# Fitting a nanobody to ClpS

Start with a single tyrosine on a helix of our target, ClpS, the bacterial adapter protein of the ATP-dependent Clp protease. Several side chains of our starting nanobody gather around its ring. Next door sits a histidine, at the edge of a pocket that is oily on one side and polar on the other.

Here is the target: MSKQKELFANEEIAEAEKTKLQPPPMYKVVLNNDDYTPMEFVVEVLQKFFGMDLDKATQVMLSVHYSGKGVCGTFTAEIAETKVVQVNTYARNNEHPLLCTMEKA

And here is the starting nanobody: QLQLVESGGGLVQAGGSLRLSCTASGSTRLEGWFRQGPGKEREFVASIDVLSGSTYYADSVKGRFTISRDNAKNTLYLQMNSLKSEDTAVYYCAADRDGGRLGSDVHWGKGTRVTVSS

In silico complex, binder last:
């Protein structure tokens, strides 16, 4: 067995181990614009479900209002799904059409 | 029909300063600045609530940019200090007359170009 074959095998093993250590895919949770949801409700949602202070929550709400969407946070898939369900359920229980979605980061 | 007219853009060296102005033709409730750099999506820069005077900033500009307003002239300002090459963009004034609900009453200016040379 040649020394060069051992070197190639060792490189392949090292690259495989690096691949196994890659972080899981992350997802952005976003709020989407509409023409009906009160701005203060959006701020409440951001504080309640994403732990934002008033300044940050207002900044994200303004991004939704002016730019069409605002990023609430970045999470693993399971957590992002939970946040989306929590926010949409809360909005509908309060009779607002606010739509929360997730997208790969 | 609400009209917004920006001015004050230009070429400036990194580390320099520039002041943008936006004059509104009518009453507003929320006013703000947005920017779009080459190959990028338009992003929030700063906003002011005309009634309360409360101000809000994107993290990337906090401490360097100051939004303010002259109510008598119905004019919004953006003071930009310590400019960086990544601040190069077309800057847009935006306003909303309602201020209570998302989305529907947003008005935009045509933009003013800011170029920061290194």
């Amino acid at each position: 067995m040649s020394k060069q074959k051992e070197l190639f095998a060792n490189e392949e093993i090292a690259e495989a181990e690096k691949t196994k250590l890659q972080p899981p895919p992350m997802y952005k949770v976003v709020l989407n614009n509409d023409d009906y949801t009160p701005m203060e409700f959006v701020v409440e949602v951001l504080q309640k479900f994403f732990g934002m202070d008033l300044d940050k929550a207002t900044q994200v709400m303004l991004s939704v209002h002016y730019s069409g969407k605002g990023v609430c946070g970045t999470f693993t898939a399971e957590i992002a799904e939970t946040k989306v369900v929590q926010v949409n359920t809360y909005a509908r229980n309060n009779e607002h059409p606010l739509l929360c979605t997730m997208e790969k980061a | 029909q609400l009209q917004l007219v920006e001015s004050g853009g230009g070429l400036v060296q990194a580390g320099g300063s520039l002041r943008l102005s936006c004059t509104a033709s009518g009453s507003t409730r929320l006013e703000g600045w947005f920017r779009q750099g080459p190959g990028k999506e338009r992003e929030f820069v700063a906003s002011i609530d005309v009634l309360s005077g409360s101000t809000y900033y994107a993290d990337s500009v906090k401490g360097r940019f100051t939004i303010s307003r002259d109510n008598a002239k119905n004019t919004l300002y953006l003071q930009m200090n310590s400019l960086k090459s990544e601040d190069t963009a077309v800057y847009y004034c935006a306003a909303d007359r309602d201020g209570g609900r998302l989305g529907s009453d947003v008005h935009w200016g045509k933009g003013t170009r800011v170029t920061v040379s290194s």

Every structure and outcome we discuss comes from computation, with nothing measured at the bench. Residues are numbered sequentially along each chain, without an antibody numbering scheme.

Our tyrosine is target Y66, and the histidine is H65. The binder's long third loop places L102 in the pocket, while its F44 and Y56 lean on target L62. Each candidate carries mutations in the binder, and we compare it with the best design so far, the incumbent.

## A95->Y and R101->L

Binder A95 only grazes target Y66, while R101 lies against target Y36 and P38 and hydrogen-bonds to the Y36 backbone. Judged against the incumbent, the pair confers diminished predicted binding.

The new tyrosine finds no steady partner, and the leucine merely brushes the target, without arginine's hydrogen bond. Either the lost bond or the added bulk at 95 could be responsible.

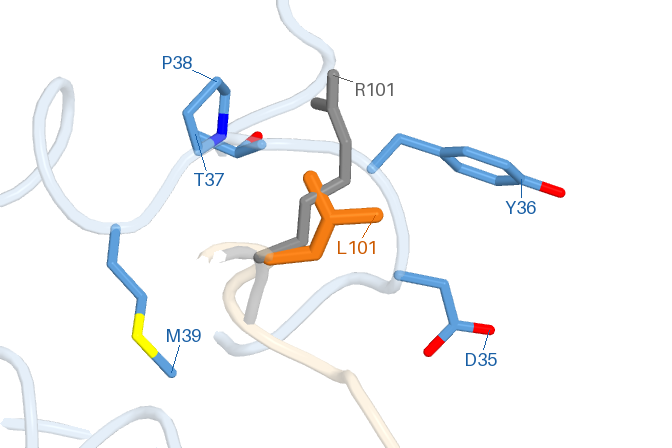
R101->L is shown near target D35, Y36, T37, P38 and M39, with the old side chain gray, the new one orange and the target's residues blue. Only one of the repeated predictions is pictured each time, with dashes for its possible hydrogen bonds; only those that persist from model to model count as bonds in the text.

## A94->M

The small methyl group of A94 rests on target Y66. Our entry for A94->M reads: a predicted regression from the incumbent.

Methionine still touches Y66 and gains no other partner. We can infer that this spot has little use for a longer side chain.

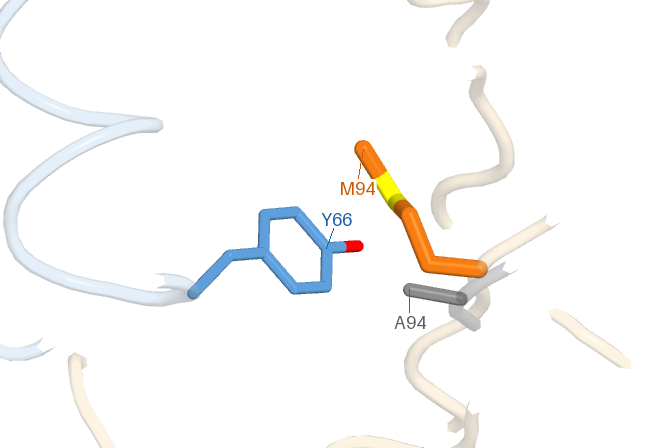
A94->M is shown beside target Y66.

## G100->Y and V106->I

G100 shares a backbone hydrogen bond with target M39, and V106 sits against target H65 and Y66. In the model, this variant looks like neither a better nor a worse binder than the incumbent, which stays.

Tyrosine keeps the bond and reaches target P38, while isoleucine keeps valine's partners. Binder S104 loses touch with target D35, so gains and losses may cancel.

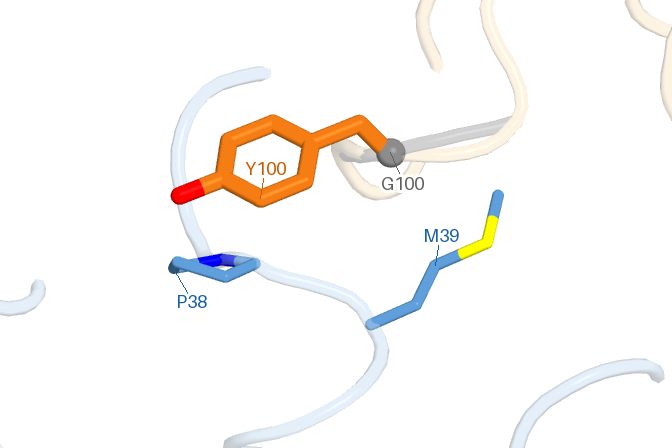
G100->Y is shown with target P38 and M39.

## G100->P

Now G100, with its backbone bond to target M39, changes alone. Think of G100->P as a downgrade to predicted binding.

The bond survives. Further along, binder G103 gains a backbone bond to target D34, and S104 leaves target D35. Proline's ring restricts the backbone, which may strain the loop.

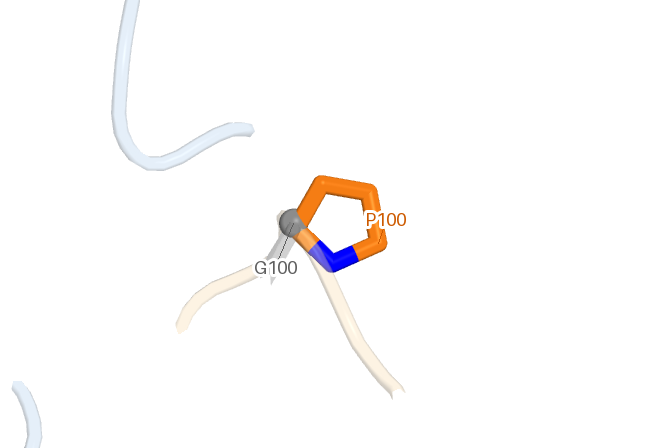
G100->P is shown, with no target residue close enough to draw.

## L30->N

L30 touches target M39 with its side chain and bonds to target Y66 through its backbone. Set against the incumbent, L30->N confers essentially no change in computed binding, so we keep leucine.

Asparagine retains the backbone bond but gives up M39. Among other shifts, binder D96 and W108 gain hydrogen bonds to target H65 and Y66 respectively, perhaps making up the difference.

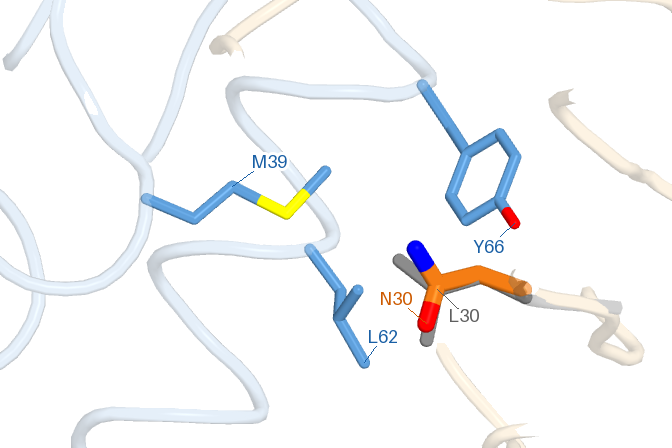
L30->N is shown with target M39, L62 and Y66.

## A94->Y and R101->Q

Recall that A94 meets target Y66, and R101 meets target Y36 and P38. The entry for this pair is a large predicted regression.

The model cannot place the nanobody reliably, so we have no new contacts to read. Crowding at 94 would fit the methionine result, but we cannot separate the two mutations.

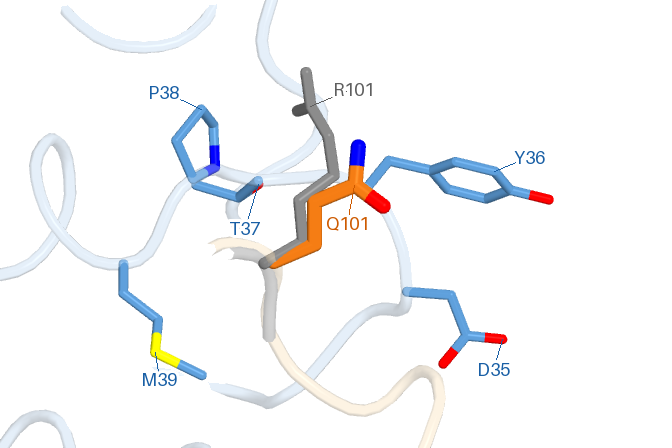
R101->Q is shown with target D35, Y36, T37, P38 and M39.

## L102->I

Now we enter the pocket. L102 touches target N33, D34, T37, V42, M61, V64 and H65, and its backbone pairs with that of T37. The L102->I variant looks like a better binder in the prediction, and it becomes the incumbent.

Isoleucine trades H65 for target M39 and adds a backbone bond to target D35. Binder D96 and the R101 backbone both gain hydrogen bonds to H65. Isoleucine is the same size as leucine but branches closer to the backbone, which may let it fill the oily space while setting the main chain against the polar rim.

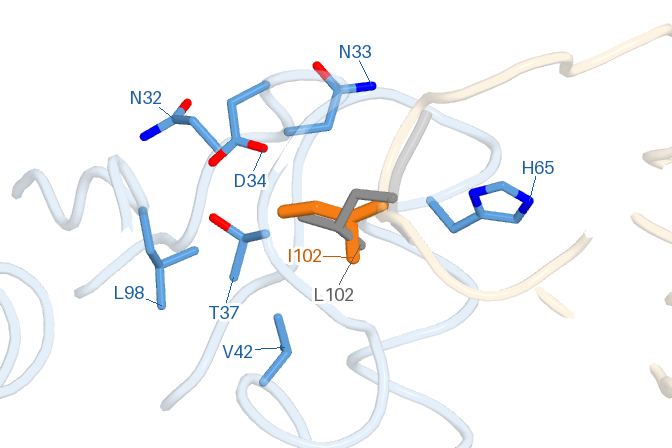
L102->I is shown among target residues including N33, D34, T37, V42 and H65.

## I102->M

I102 now reaches from target N33 and D34 across to V42, M61 and V64. Think of I102->M as a downgrade to expected binding.

Methionine keeps the hydrophobic partners and touches target H65, but loses N33, D34 and the backbone bond to D35. A flexible, unbranched chain probably holds the loop less firmly.

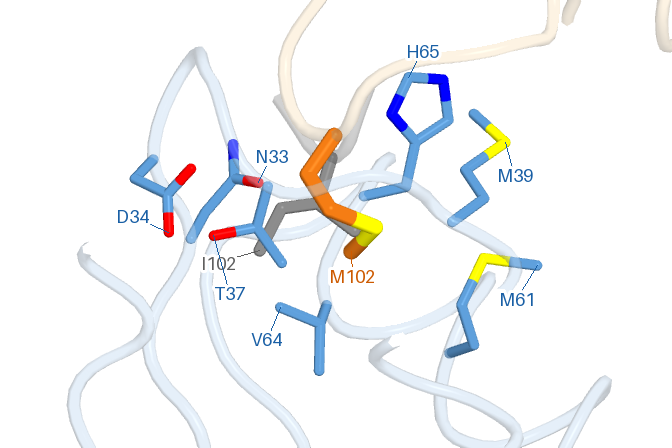
I102->M is shown with target N33, D34, T37, M39, M61, V64 and H65.

## D96->S and G103->Q

Both residues hydrogen-bond to target H65, G103 through its backbone, and D96 also leans on that histidine. Judged against the incumbent, the pair confers greatly diminished predicted binding.

Serine keeps only the hydrogen bond. The glutamine backbone bonds to target N33 and D34 instead of H65, and binder I102 loses its bond to target D35. A loosened hold on the histidine is a plausible cause, and either mutation could contribute.

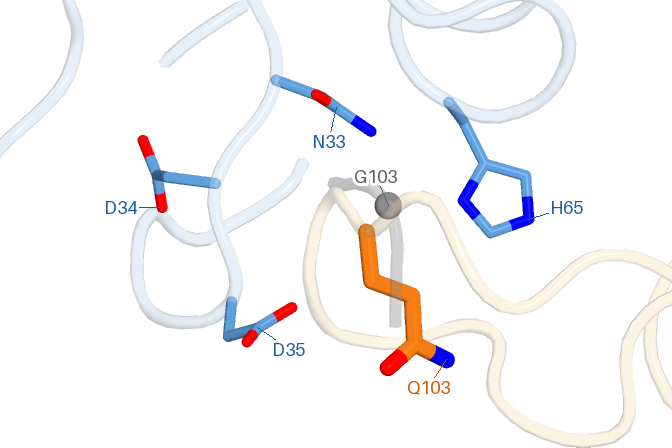
G103->Q is shown with target N33, D34, D35 and H65.

## L30->F and R101->G

L30 contacts target M39 and Y66, while R101 engages target Y36, P38 and H65. We enter this pair as a predicted improvement, and both mutations go forward.

Phenylalanine keeps the backbone bond to Y66 and spreads over target M39, M61, L62 and Y66. Glycine only skims the target, but its neighbor I102 gains a backbone bond to target D34. The broader hydrophobic contact may help, or a more pliable loop, or both.

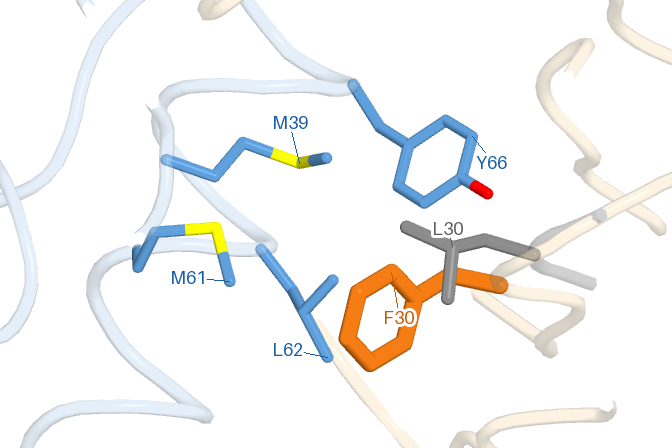
L30->F is shown with target M39, M61, L62 and Y66.

## I102->M and V106->I

From the pocket, I102 now makes backbone bonds to target D34, D35 and T37, and V106 still rests on target H65 and Y66. As modelled, this variant looks like a far worse binder than the incumbent.

Methionine adds target M39 but drops the D34 bond, while I106 keeps the same partners. Suspicion falls on methionine, which has already fared worse alone.

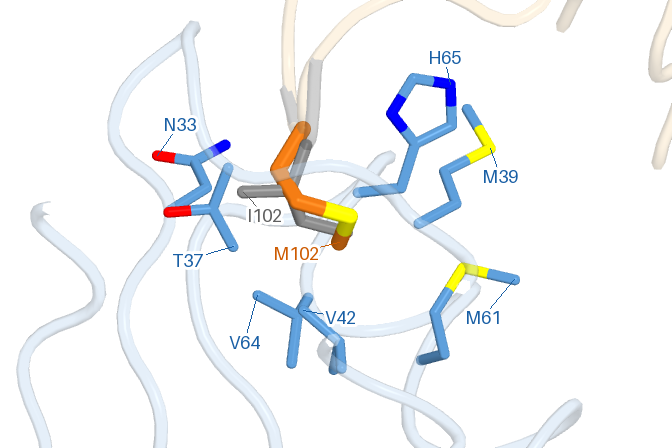
I102->M is shown with target N33, T37, M39, V42, M61, V64 and H65.

## F30->S and G99->A

F30 covers target M39, M61, L62 and Y66, whereas G99 has no lasting contact. Think of this pair as an upgrade to predicted binding. Both mutations join the incumbent.

Serine gives up the ring's contacts, keeps the backbone bond to Y66 and adds a side-chain hydrogen bond to it. Alanine lightly brushes target M39 and H65, and binder R29 settles against M39. These gains may outweigh both the lost ring and a new close approach between two negative charges, binder D59 and target D55. We cannot credit either mutation alone.

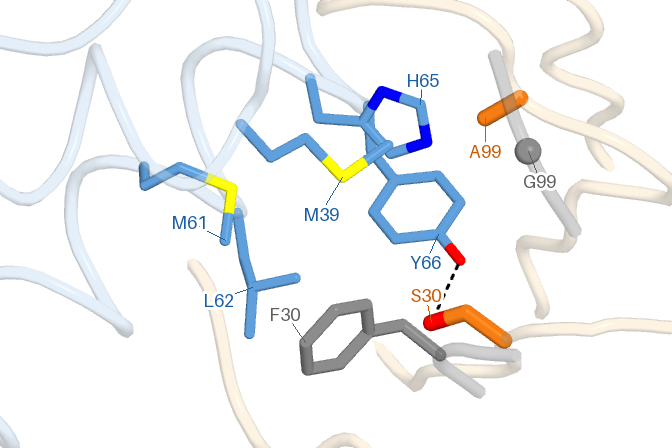
F30->S and G99->A are shown with target M39, M61, L62, H65 and Y66.

## G103->D

G103 offers its backbone to target H65. Compared with the incumbent, G103->D confers sharply diminished computed binding.

No dependable arrangement of the complex emerges. Glutamine here also belongs to a much poorer candidate, so this turn may need glycine's small size. Aspartate might additionally be repelled by target D34 and D35.

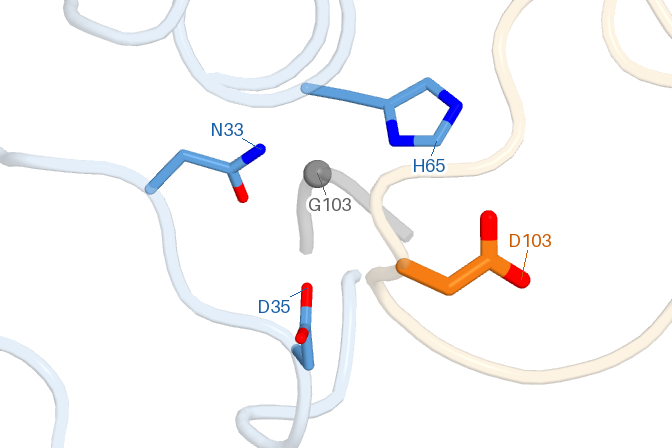
G103->D is shown with target N33, D35 and H65.

## A95->I

A95 makes only glancing contact with target Y66. The entry for A95->I is a large predicted regression.

Again the nanobody's placement is uncertain, so contacts cannot explain the result. Together with the earlier tyrosine, it suggests that bulk here disturbs the base of the binder's loop.

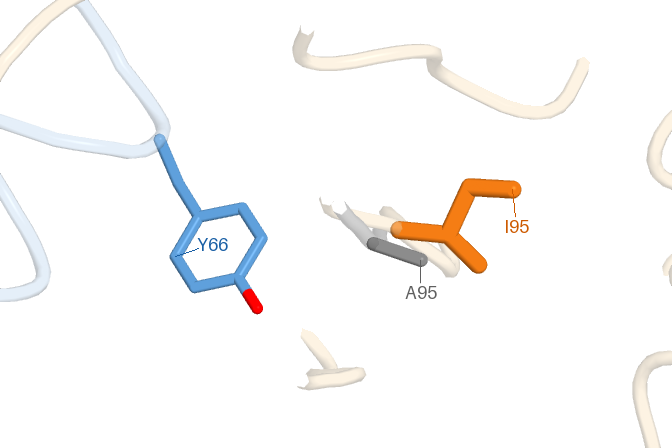
A95->I is shown beside target Y66.

## I102->M, alongside S30 and A99

In the present incumbent, I102 still fills the pocket and bonds to the backbone of target D34, D35 and T37. The I102->M variant looks, by prediction, like a far worse binder.

Methionine picks up target M39 and a backbone bond to H65, but both it and binder S104 lose their hold on D35. Each methionine candidate gives up a backbone bond from position 102 to this rim, which may be their shared weakness.

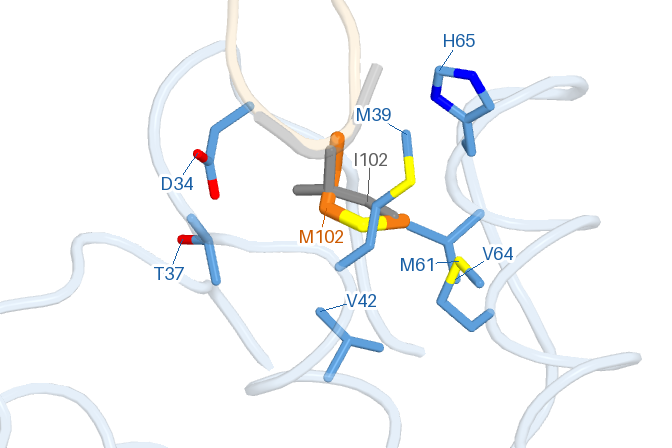
I102->M is shown with target D34, T37, M39, V42, M61, V64 and H65.

## G101->H and I102->L

G101 hovers by target D35, Y36 and T37, next to I102 and its bonds to the rim. Think of this pair as a major downgrade to modelled binding.

Histidine bonds to the D35 backbone, but leucine loses the backbone bonds to target D34 and D35, keeping the one to T37. New bonds from binder G100 and G103 apparently fail to compensate. That fits the earlier preference for isoleucine, though histidine may share the blame.

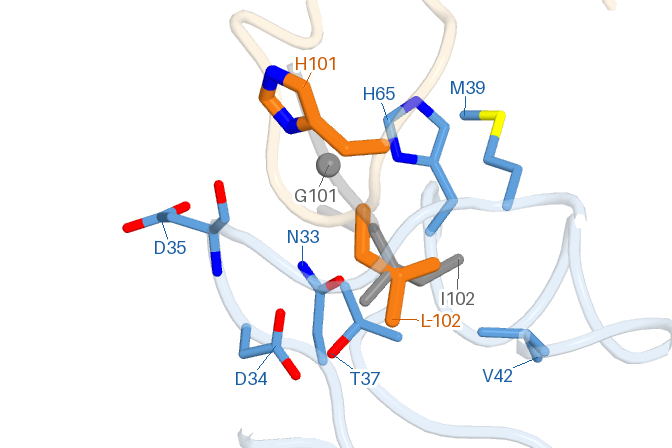
G101->H and I102->L are shown with target N33, D34, D35, T37, M39, V42 and H65.

## A94->V and S104->Y

A94 sits against target Y66, and S104 touches target D35 and bonds to it through the backbone. Judged against the incumbent, the pair confers much weaker predicted binding.

Valine still meets Y66. Tyrosine holds D35 and reaches target M39 and H65, but binder R29 loses M39, and I102 loses its D35 bond and its side-chain contact with target T37. The large ring may displace its neighbors, and valine may crowd position 94.

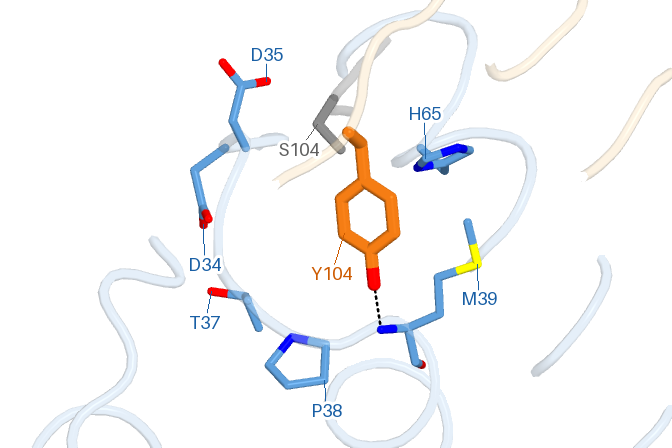
S104->Y is shown with target D34, D35, T37, P38, M39 and H65.

## What ClpS wants from a binder

Our best design is the candidate that introduces F30->S and G99->A. Relative to the start it carries L30->S, G99->A, R101->G and L102->I, and it is predicted to bind far better, with a confidently modelled interface.

Here is its sequence: QLQLVESGGGLVQAGGSLRLSCTASGSTRSEGWFRQGPGKEREFVASIDVLSGSTYYADSVKGRFTISRDNAKNTLYLQMNSLKSEDTAVYYCAADRDAGGIGSDVHWGKGTRVTVSS

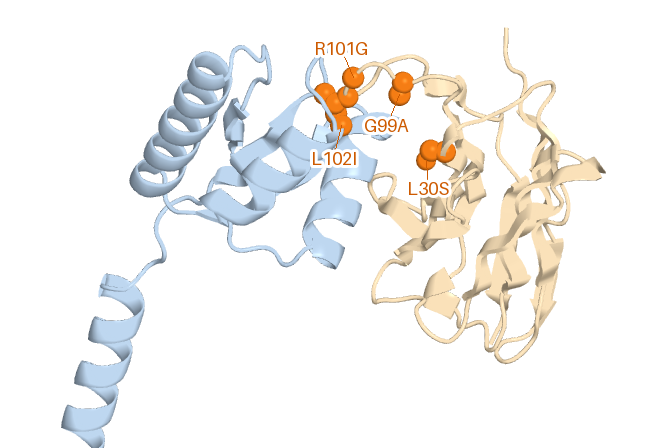
The whole final complex is shown with the target pale blue, the binder pale orange and the side chains that differ from the start as orange spheres.

So what do the predictions favor? First, they favor isoleucine at binder position 102, over leucine or methionine. Its side chain meets target V42, M61 and V64, while its backbone pairs with target D34, D35 and T37. Small residues flank it in the best design: A99, G100, G101, G103 and S104.

Second, they favor keeping target H65 and Y66 surrounded. Binder D96 and G103 hydrogen-bond to the histidine, while F34, A94, V106 and W108 enclose the tyrosine. Position 30 accepts quite different side chains, all retaining the backbone bond to Y66, and serine adds a bond of its own. Farther out, binder F44 and Y56 cover target L62, and binder K62 forms a salt bridge with target D55, although no candidate tests those positions.

Finally, the predictions argue against enlarging the binder's alanines at 94 and 95, putting proline at 100, or giving 103 a side chain. Be wary of extra contacts that cost position 102 its backbone bonds to the rim of the pocket.